Substitutions in a Nanobody Against a Paenibacillus Phosphatase

An arginine on a helix of the target, a Paenibacillus phosphatase, meets two aspartates and a phenylalanine of the starting nanobody. Nearby, the binder's CDR3 loop lies along a target strand.

Target sequence: MFRFIEDICEADSDVIVCAANGQGWMGGWLGKYIKMAGVAEALHYKTSGKIEKLSMQEAKRIQVIPGDVFITPCEEPLKAKYIFHAVTMKKPGQRSDLQYITECIKNIIRLAHKNELRSITIPLLGCGTGRLNEEDVLKIFQSCFLESGTLEFIIANPRLAKMNNNQ

Starting binder: QVQLQESGGGLVQAGGSLRLSCAASGSILSFYDVDWDRQAPGKQRELVATIYSDGSIKYADSVKGRFTISRDNAKNTVYLQMNSLKPEDTAVYYCNAFETRDGYYARRYWGQGTQVTVSS

Predicted complex (target, then binder):
């Protein structure tokens, strides 16, 4: 049912989903040079911070809340067409909630259809600094992805990728 | 900020009909994609029907031919006409509206739901 990869930065799907906060912050000046834990921080480090300015601008313009999803163009060396910023918390480092994850997934599916996108690489949203249980989030993914129709979902998670595939 | 109020649920015999309404305030509903979802006891929420802002329509296979989604722009309301109801259609039905600004942003709004019970 699901495909798995270890490193979200190596995804070649149409979309990479970023686990975002309500400020759109991804690591700041320091995070361009020091790889920090977290999906947003990995993407930030990989792209030398090139996504963050627009991410923060859009988060402010929209006045995003947890559950919202917004799009920025992808930046090299990432291979996707777009970054979908799935807002899992109001501020960096806050706990998340399973309801926010459900909202994010519903919005991701809607935006993918609207933009005629077919493949999505997604982390287990809310499980890092958001402190949600991975199995609970995976259950939500399973339920929501069944109703998505033709979308291909690839889960980026080192543990699950090692358990389910030799890559 | 759109606010959604579902109505029209109730108890009906198998083979009967109900019409659900999703009335919106605070914004123009025709600018949104609108879903009807349902959730039966002990089950996950499932998509029933969608009417997109461009007017195109999609149904779940389990309801095709029996349910019809429509929009009345003058009343700022989306309807779900449910015919040939079966006991397995018993669920709480939720209206959802997706704000999809220029295709680059999405936020979902939903109501409290309306109970539909189909007796055999």
């Amino acid at each position: 049912m699901f495909r798995f990869i270890e490193d979200i930065c190596e995804a070649d799907s149409d979309v990479i989903v970023c686990a975002a906060n309500g400020q759109g912050w991804m690591g700041g000046w320091l995070g361009k040079y020091i790889k920090m834990a977290g999906v947003a921080e990995a993407l930030h480090y990989k792209t030398s911070g090139k996504i963050e300015k627009l991410s923060m601008q859009e988060a402010k313009r929209i006045q995003v809340i947890p559950g919202d999803v917004f799009i920025t163009p992808c930046e090299e060396p990432l291979k996707a067409k777009y970054i979908f910023h799935a807002v899992t918390m109001k501020k960096p480092g806050q706990r998340s909630d399973l309801q926010y994850i459900t909202e994010c997934i519903k919005n991701i599916i809607r935006l993918a259809h609207k933009n005629e996108l077919r493949s999505i690489t997604i982390p287990l949203l809310g499980c890092g600094t958001g402190r949600l249980n991975e199995e609970d989030v995976l259950k939500i993914f399973q339920s929501c992805f069944l109703e998505s129709g033709t979308l291909e979902f690839i889960i980026a998670n080192p543990r699950l990728a090692k358990m389910n595939n030799n890559q | 900020q759109v606010q959604l109020q579902e109505s029209g649920g109730g108890l009906v015999q198998a083979g009967g009909s109900l019409r659900l309404s999703c009335a919106a305030s605070g914004s123009i509903l025709s600018f949104y994609d609108v879903d009807w979802d349902r959730q039966a006891p002990g089950k996950q929420r499932e998509l029933v029907a969608t009417i997109y802002s461009d007017g195109s329509i999609k149904y779940a296979d389990s309801v095709k031919g029996r349910f019809t989604i429509s929009r009345d722009n003058a009343k700022n309301t989306v309807y779900l006409q449910m015919n040939s109801l079966k006991p397995e259609d018993t669920a709480v039905y939720y209206c959802n509206a997706f704000e999809t600004r220029d295709g680059y942003y999405a936020r979902r709004y939903w109501g409290q739901g309306t109970q539909v019970t189909v007796s055999s």

Structures and outcomes are computed, so every verdict on binding is a prediction from a modelled interface. Numbering runs sequentially along each chain, without an antibody scheme. Substitutions are always in the binder, and each design is compared with the parent, the best design so far.

Is A106F/R107N predicted to be a gain, a loss or neutral for binding?

Result: A large predicted loss, with no reliable pose. In the parent's CDR3, Ala106 pairs its backbone with target Val69 and fits against target Asn107 and Leu111, while Arg107 forms a salt bridge with target Asp68. Phenylalanine may be too bulky, and asparagine lacks the charge; either could be responsible.

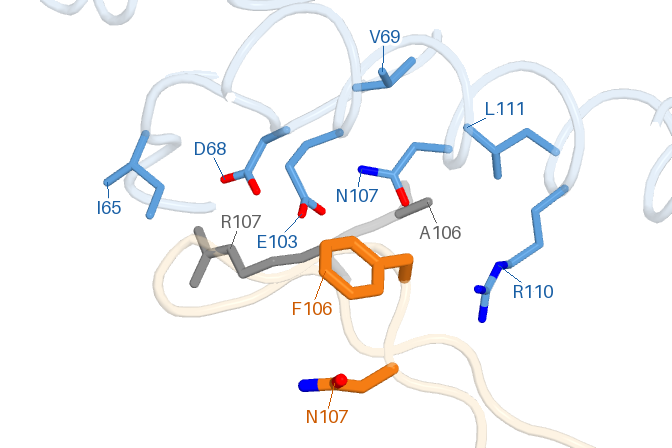
A106F/R107N near target Asp68, Val69 and Leu111, with old side chains gray, new ones orange and target residues blue. Dashes in these pictures mark polar contacts in a single prediction; the discussion ignores those that don't recur across predictions.

In which direction does T50D/R101E shift predicted affinity?

Result: Downward. Asp50 in CDR2 bridges to target Arg110, which threonine only grazed, and Glu101 in CDR3 bridges to target Arg61, where arginine had no lasting contact. However, binder Phe98 leaves target Lys106, and binder Arg108 loses its salt bridge to target Glu103. The new charge pairs may come at the expense of existing contacts.

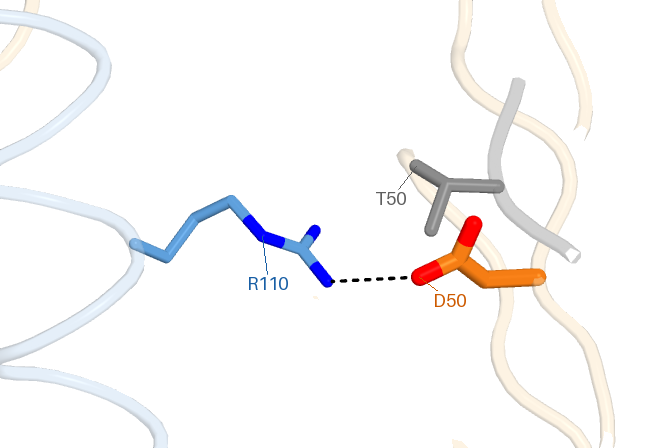
T50D beside target Arg110.

Say F98N/R108Y goes into the binder. Is a gain, a loss or no real change expected?

Result: A predicted loss. In CDR3, Phe98 lies against target Lys106 and Arg110, but asparagine reaches only Arg110. Tyr108 still touches target Glu103 and Lys106, without arginine's salt bridge or its backbone hydrogen bond to target Asn107. Removing a ring that covers the long stems of two basic side chains plausibly contributes.

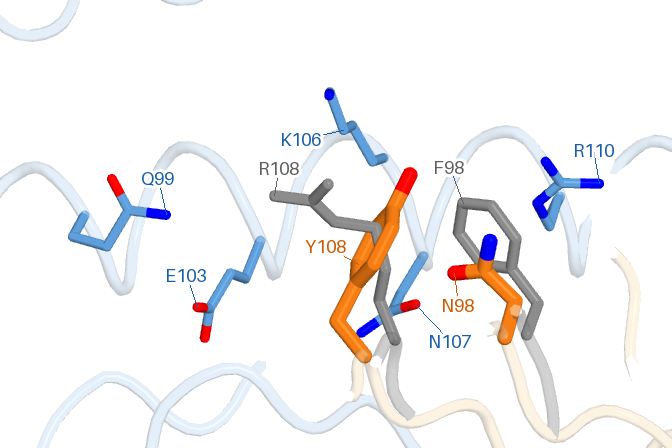
F98N/R108Y with target Glu103, Lys106, Asn107 and Arg110.

Would Y105L/R108L be a gain or a loss for binding?

Result: A large predicted loss. Leu105 in CDR3 touches target Ile62 and Asp68, as tyrosine did. Leu108 keeps contact with target Glu103 but gives up the salt bridge and the contacts with target Lys106 and Asn107. This design cannot show which substitution costs more.

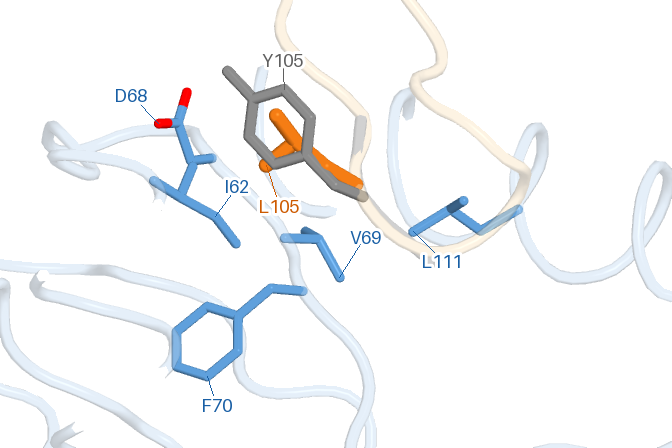
Y105L with target Ile62, Asp68 and Phe70.

What is the net effect on binding of S56R/G103L/R108L?

Result: A predicted net gain, and this becomes the parent. Leu103 in CDR3 keeps glycine's backbone hydrogen bond to target Asn115 and adds a side chain against target Lys114. Leu108 rests on target Glu103 and Lys106, while CDR2 position 56 makes no lasting contact before or after. Credit cannot be divided, but the Arg108 salt bridge appears dispensable, which casts suspicion on Y105L in the previous design.

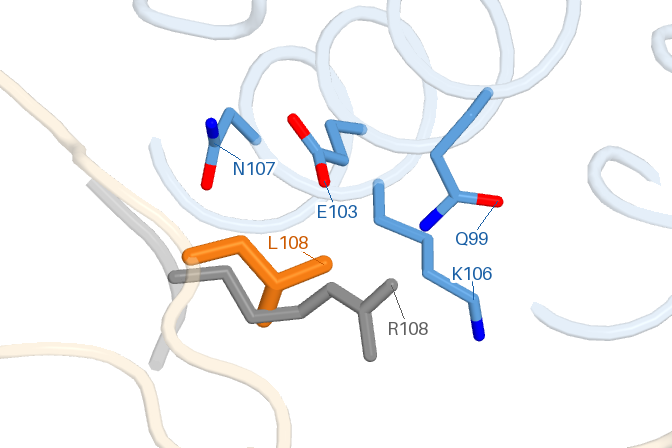
R108L with target Glu103, Lys106 and Asn107.

How should D33K/Y104E be labelled for binding: gain, loss or neutral?

Result: A large predicted loss, and the model cannot place the binder with confidence. Asp33 in CDR1 had a salt bridge with target Arg110, so lysine there probably brings repulsion. Glutamate also removes the Tyr104 ring from target Ile71, with which this CDR3 position pairs its backbone.

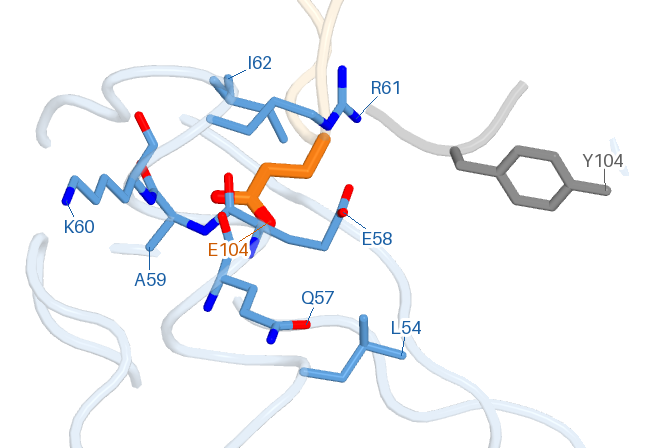
Y104E, with the variant laid onto the earlier design's pose, near target Glu58, Arg61 and Ile62.

Which way does Y104W/A106K move predicted affinity?

Result: Sharply downward, again without a dependable pose. Both positions pair with the target strand in the parent, at Ile71 and Val69. A second large replacement for binder Ala106 suggests limited room beside target Leu111, though tryptophan may contribute too.

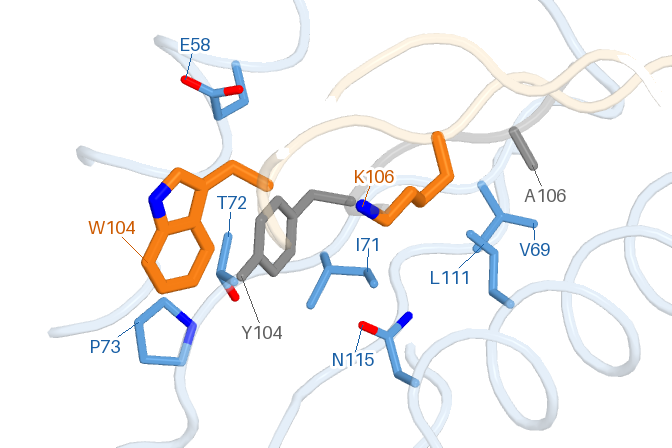
Y104W/A106K with target Val69, Ile71, Leu111 and Asn115.

Suppose the binder carries F98D/E99W/Y105M. Gain, loss or no real change?

Result: A large predicted loss. Asp98 gains a salt bridge to target Lys114 but loses phenylalanine's contacts with target Lys106 and Asn107, and binder Asp33 loses its bridge to target Arg110. Trp99 makes a backbone hydrogen bond to Lys114, which glutamate only brushed. Met105 keeps tyrosine's partners and adds target Phe70. These additions seem a poor exchange for the rings at 98 and 105.

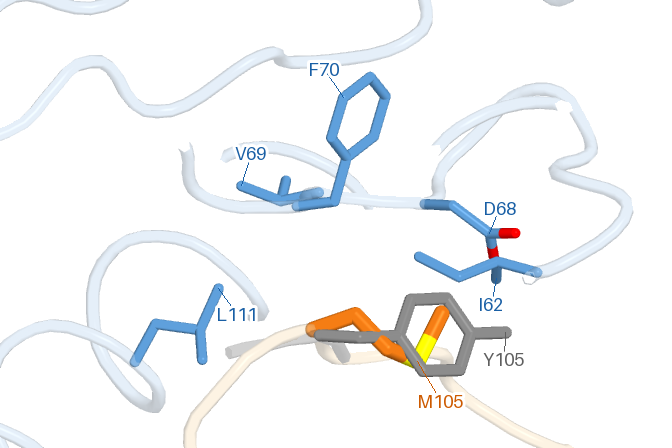
Y105M with target Ile62, Asp68 and Phe70.

Would D33E/T100R/L103F help or hurt binding?

Result: It is predicted to hurt greatly. The pose shifts, and Glu33 pairs with target Lys114 in place of Arg110. Arg100 loses threonine's backbone hydrogen bond to Lys114, and Phe103 leaves target Lys114 and Asn115, just grazing target Tyr82. All three side chains are larger, which may dislodge the binder from the helix.

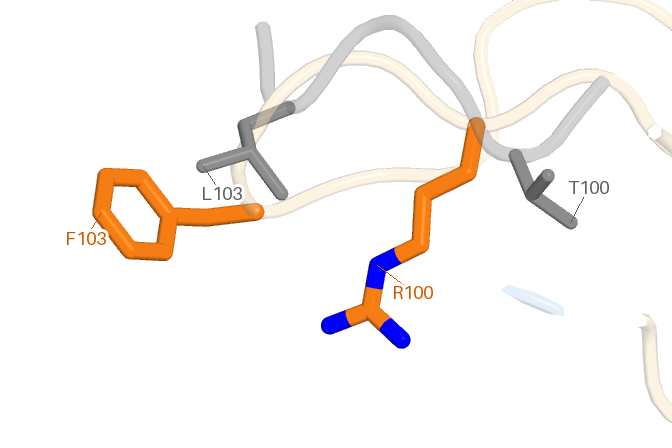
L103F/T100R, with the old binder laid onto the new pose and no target residue close enough to draw.

What net effect does D33N/D35E have on binding?

Result: A large predicted net loss. In CDR1, Glu35 keeps aspartate's bridge to target Arg110 and adds one to target Lys106, but neutral Asn33 loses its hold on Arg110. Every replacement of Asp33 so far accompanies a large loss, suggesting that both its charge and its length matter.

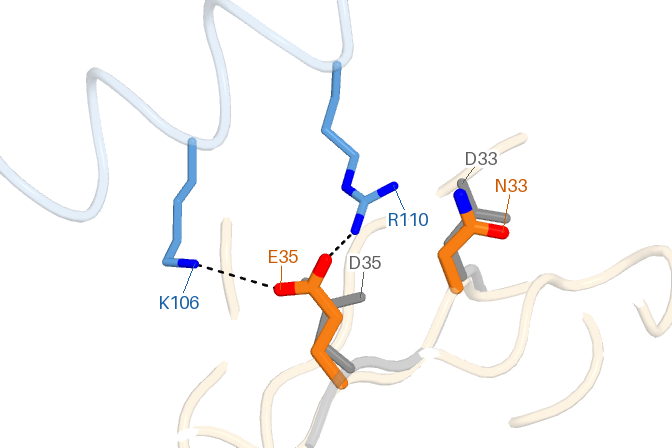
D33N/D35E with target Lys106 and Arg110.

Does D35G/R107S/L108I count as a gain, a loss or neutral?

Result: A large predicted loss, with no trustworthy pose. Glycine and serine remove the charges that paired with target Arg110 and Asp68, and isoleucine reshapes the side chain that lay on target Glu103 and Lys106. The missing salt bridges are the likelier cause.

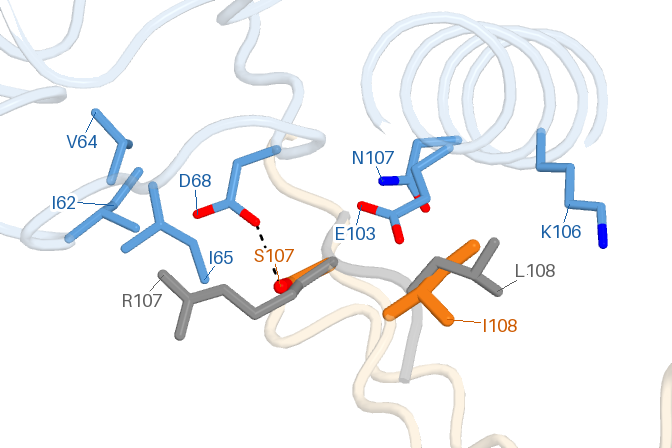
R107S/L108I with target Ile65, Asp68, Glu103 and Lys106.

In which direction is T100I/Y105F expected to shift affinity?

Result: Upward, and this becomes the parent. Ile100 trades threonine's backbone hydrogen bond to target Lys114 for nonpolar contact with target Leu111. Phe105 keeps a ring against target Ile62 and Asp68. Elsewhere, binder Asp33 gains a bridge to Lys114, and binder Tyr52 settles against target Arg110. Better hydrophobic packing is a reasonable explanation, though neither substitution is tested alone.

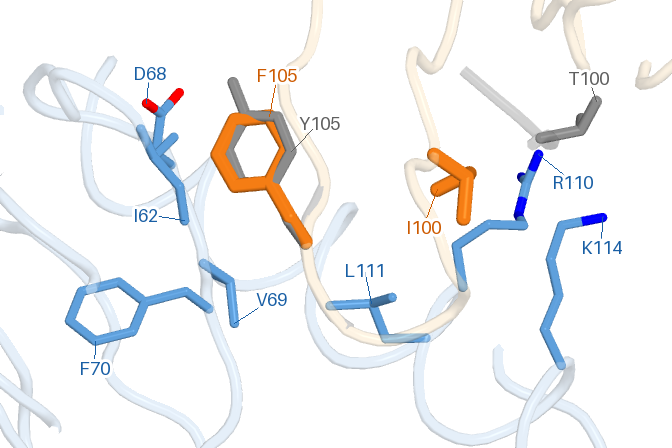
T100I/Y105F with target Ile62, Asp68, Leu111 and Lys114.

Say Y52F/Y104K is introduced. Gain, loss or no real change?

Result: A predicted gain, and both substitutions carry forward. Phe52 in CDR2 lies against target Arg110 as tyrosine did. Lys104 keeps the backbone pairing with target Ile71 but loses the ring's contact. These contacts do not explain the gain, though they suggest position 104 needs no aromatic side chain.

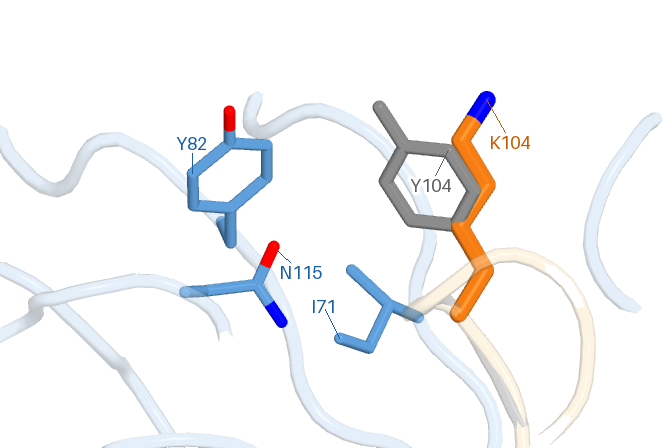
Y104K with target Ile71, Tyr82 and Asn115.

Would F105Q/A106G be a gain or a loss?

Result: A predicted loss. Gln105 hydrogen-bonds to target Arg61 and touches target Ile62 and Phe70, but leaves target Asp68. Gly106 keeps the pairing with target Val69 while losing alanine's contacts with target Asn107 and Leu111. Alanine's methyl group probably fills a small space that glycine leaves empty.

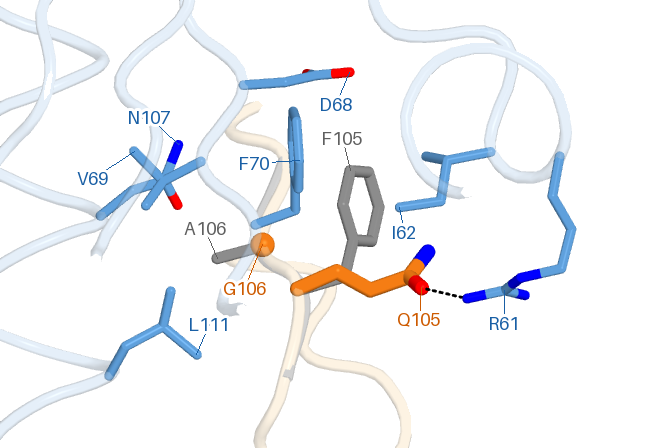
F105Q/A106G with target Arg61, Ile62, Val69 and Leu111.

What is the net effect of I100Q/F105Y on binding?

Result: A large predicted net loss. Ile100 sits against target Leu111 and Lys114, whereas glutamine only skims target Arg110 and Lys114. Tyr105 keeps target Ile62 but exchanges Asp68 for Phe70. Since earlier parents carry Tyr105, the polar residue at 100 is the stronger suspect.

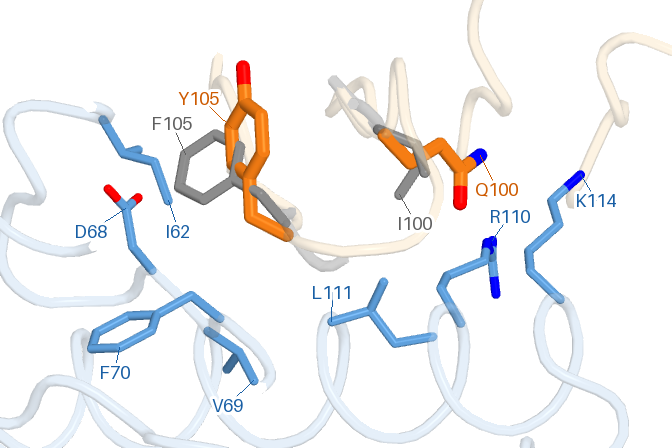
I100Q/F105Y with target Ile62, Phe70, Leu111 and Lys114.

Is R101L/F105W a gain, a loss or neutral for binding?

Result: Neutral by prediction, so the parent stays. Leu101 has no lasting contact, and arginine only brushed target Ile62. Trp105 keeps Ile62 and exchanges target Asp68 for Phe70, while binder Ile100 loses target Leu111. A larger ring at 105 appears tolerated.

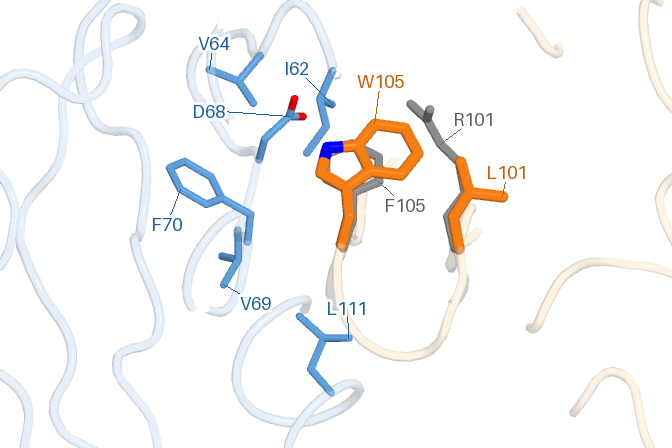
R101L/F105W with target Ile62, Asp68 and Phe70.

The best design carries Y52F/S56R/T100I/G103L/Y104K/Y105F/R108L. It has a confidently modelled interface and is predicted to bind far better than the starting nanobody.

Final binder: QVQLQESGGGLVQAGGSLRLSCAASGSILSFYDVDWDRQAPGKQRELVATIFSDGRIKYADSVKGRFTISRDNAKNTVYLQMNSLKPEDTAVYYCNAFEIRDLKFARLYWGQGTQVTVSS

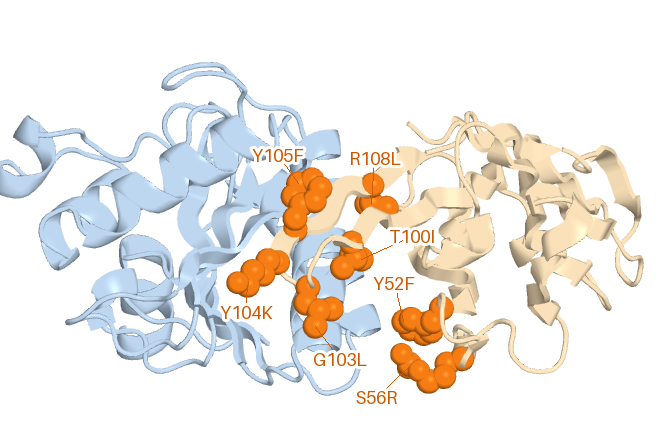
The final complex, with the target pale blue, the binder pale orange and side chains that differ from the start as orange spheres.

Against the target's basic helix, the predictions favor binder Asp33 and Asp35, which together pair with target Lys106, Arg110 and Lys114. They also favor nonpolar side chains alongside: Phe98 over target Lys106 and Arg110, Ile100 against target Leu111, Leu103 against target Lys114, and Leu108 over target Glu103 and Lys106.

Along the target strand, they favor backbone pairing from binder positions 104 and 106, an aromatic ring at 105 beside target Ile62, alanine at 106, and Arg107 opposite target Asp68. They disfavor removing those charges, enlarging or shrinking Ala106, and adding salt bridges at the cost of packing. Because every design combines substitutions, each single-position preference remains an inference.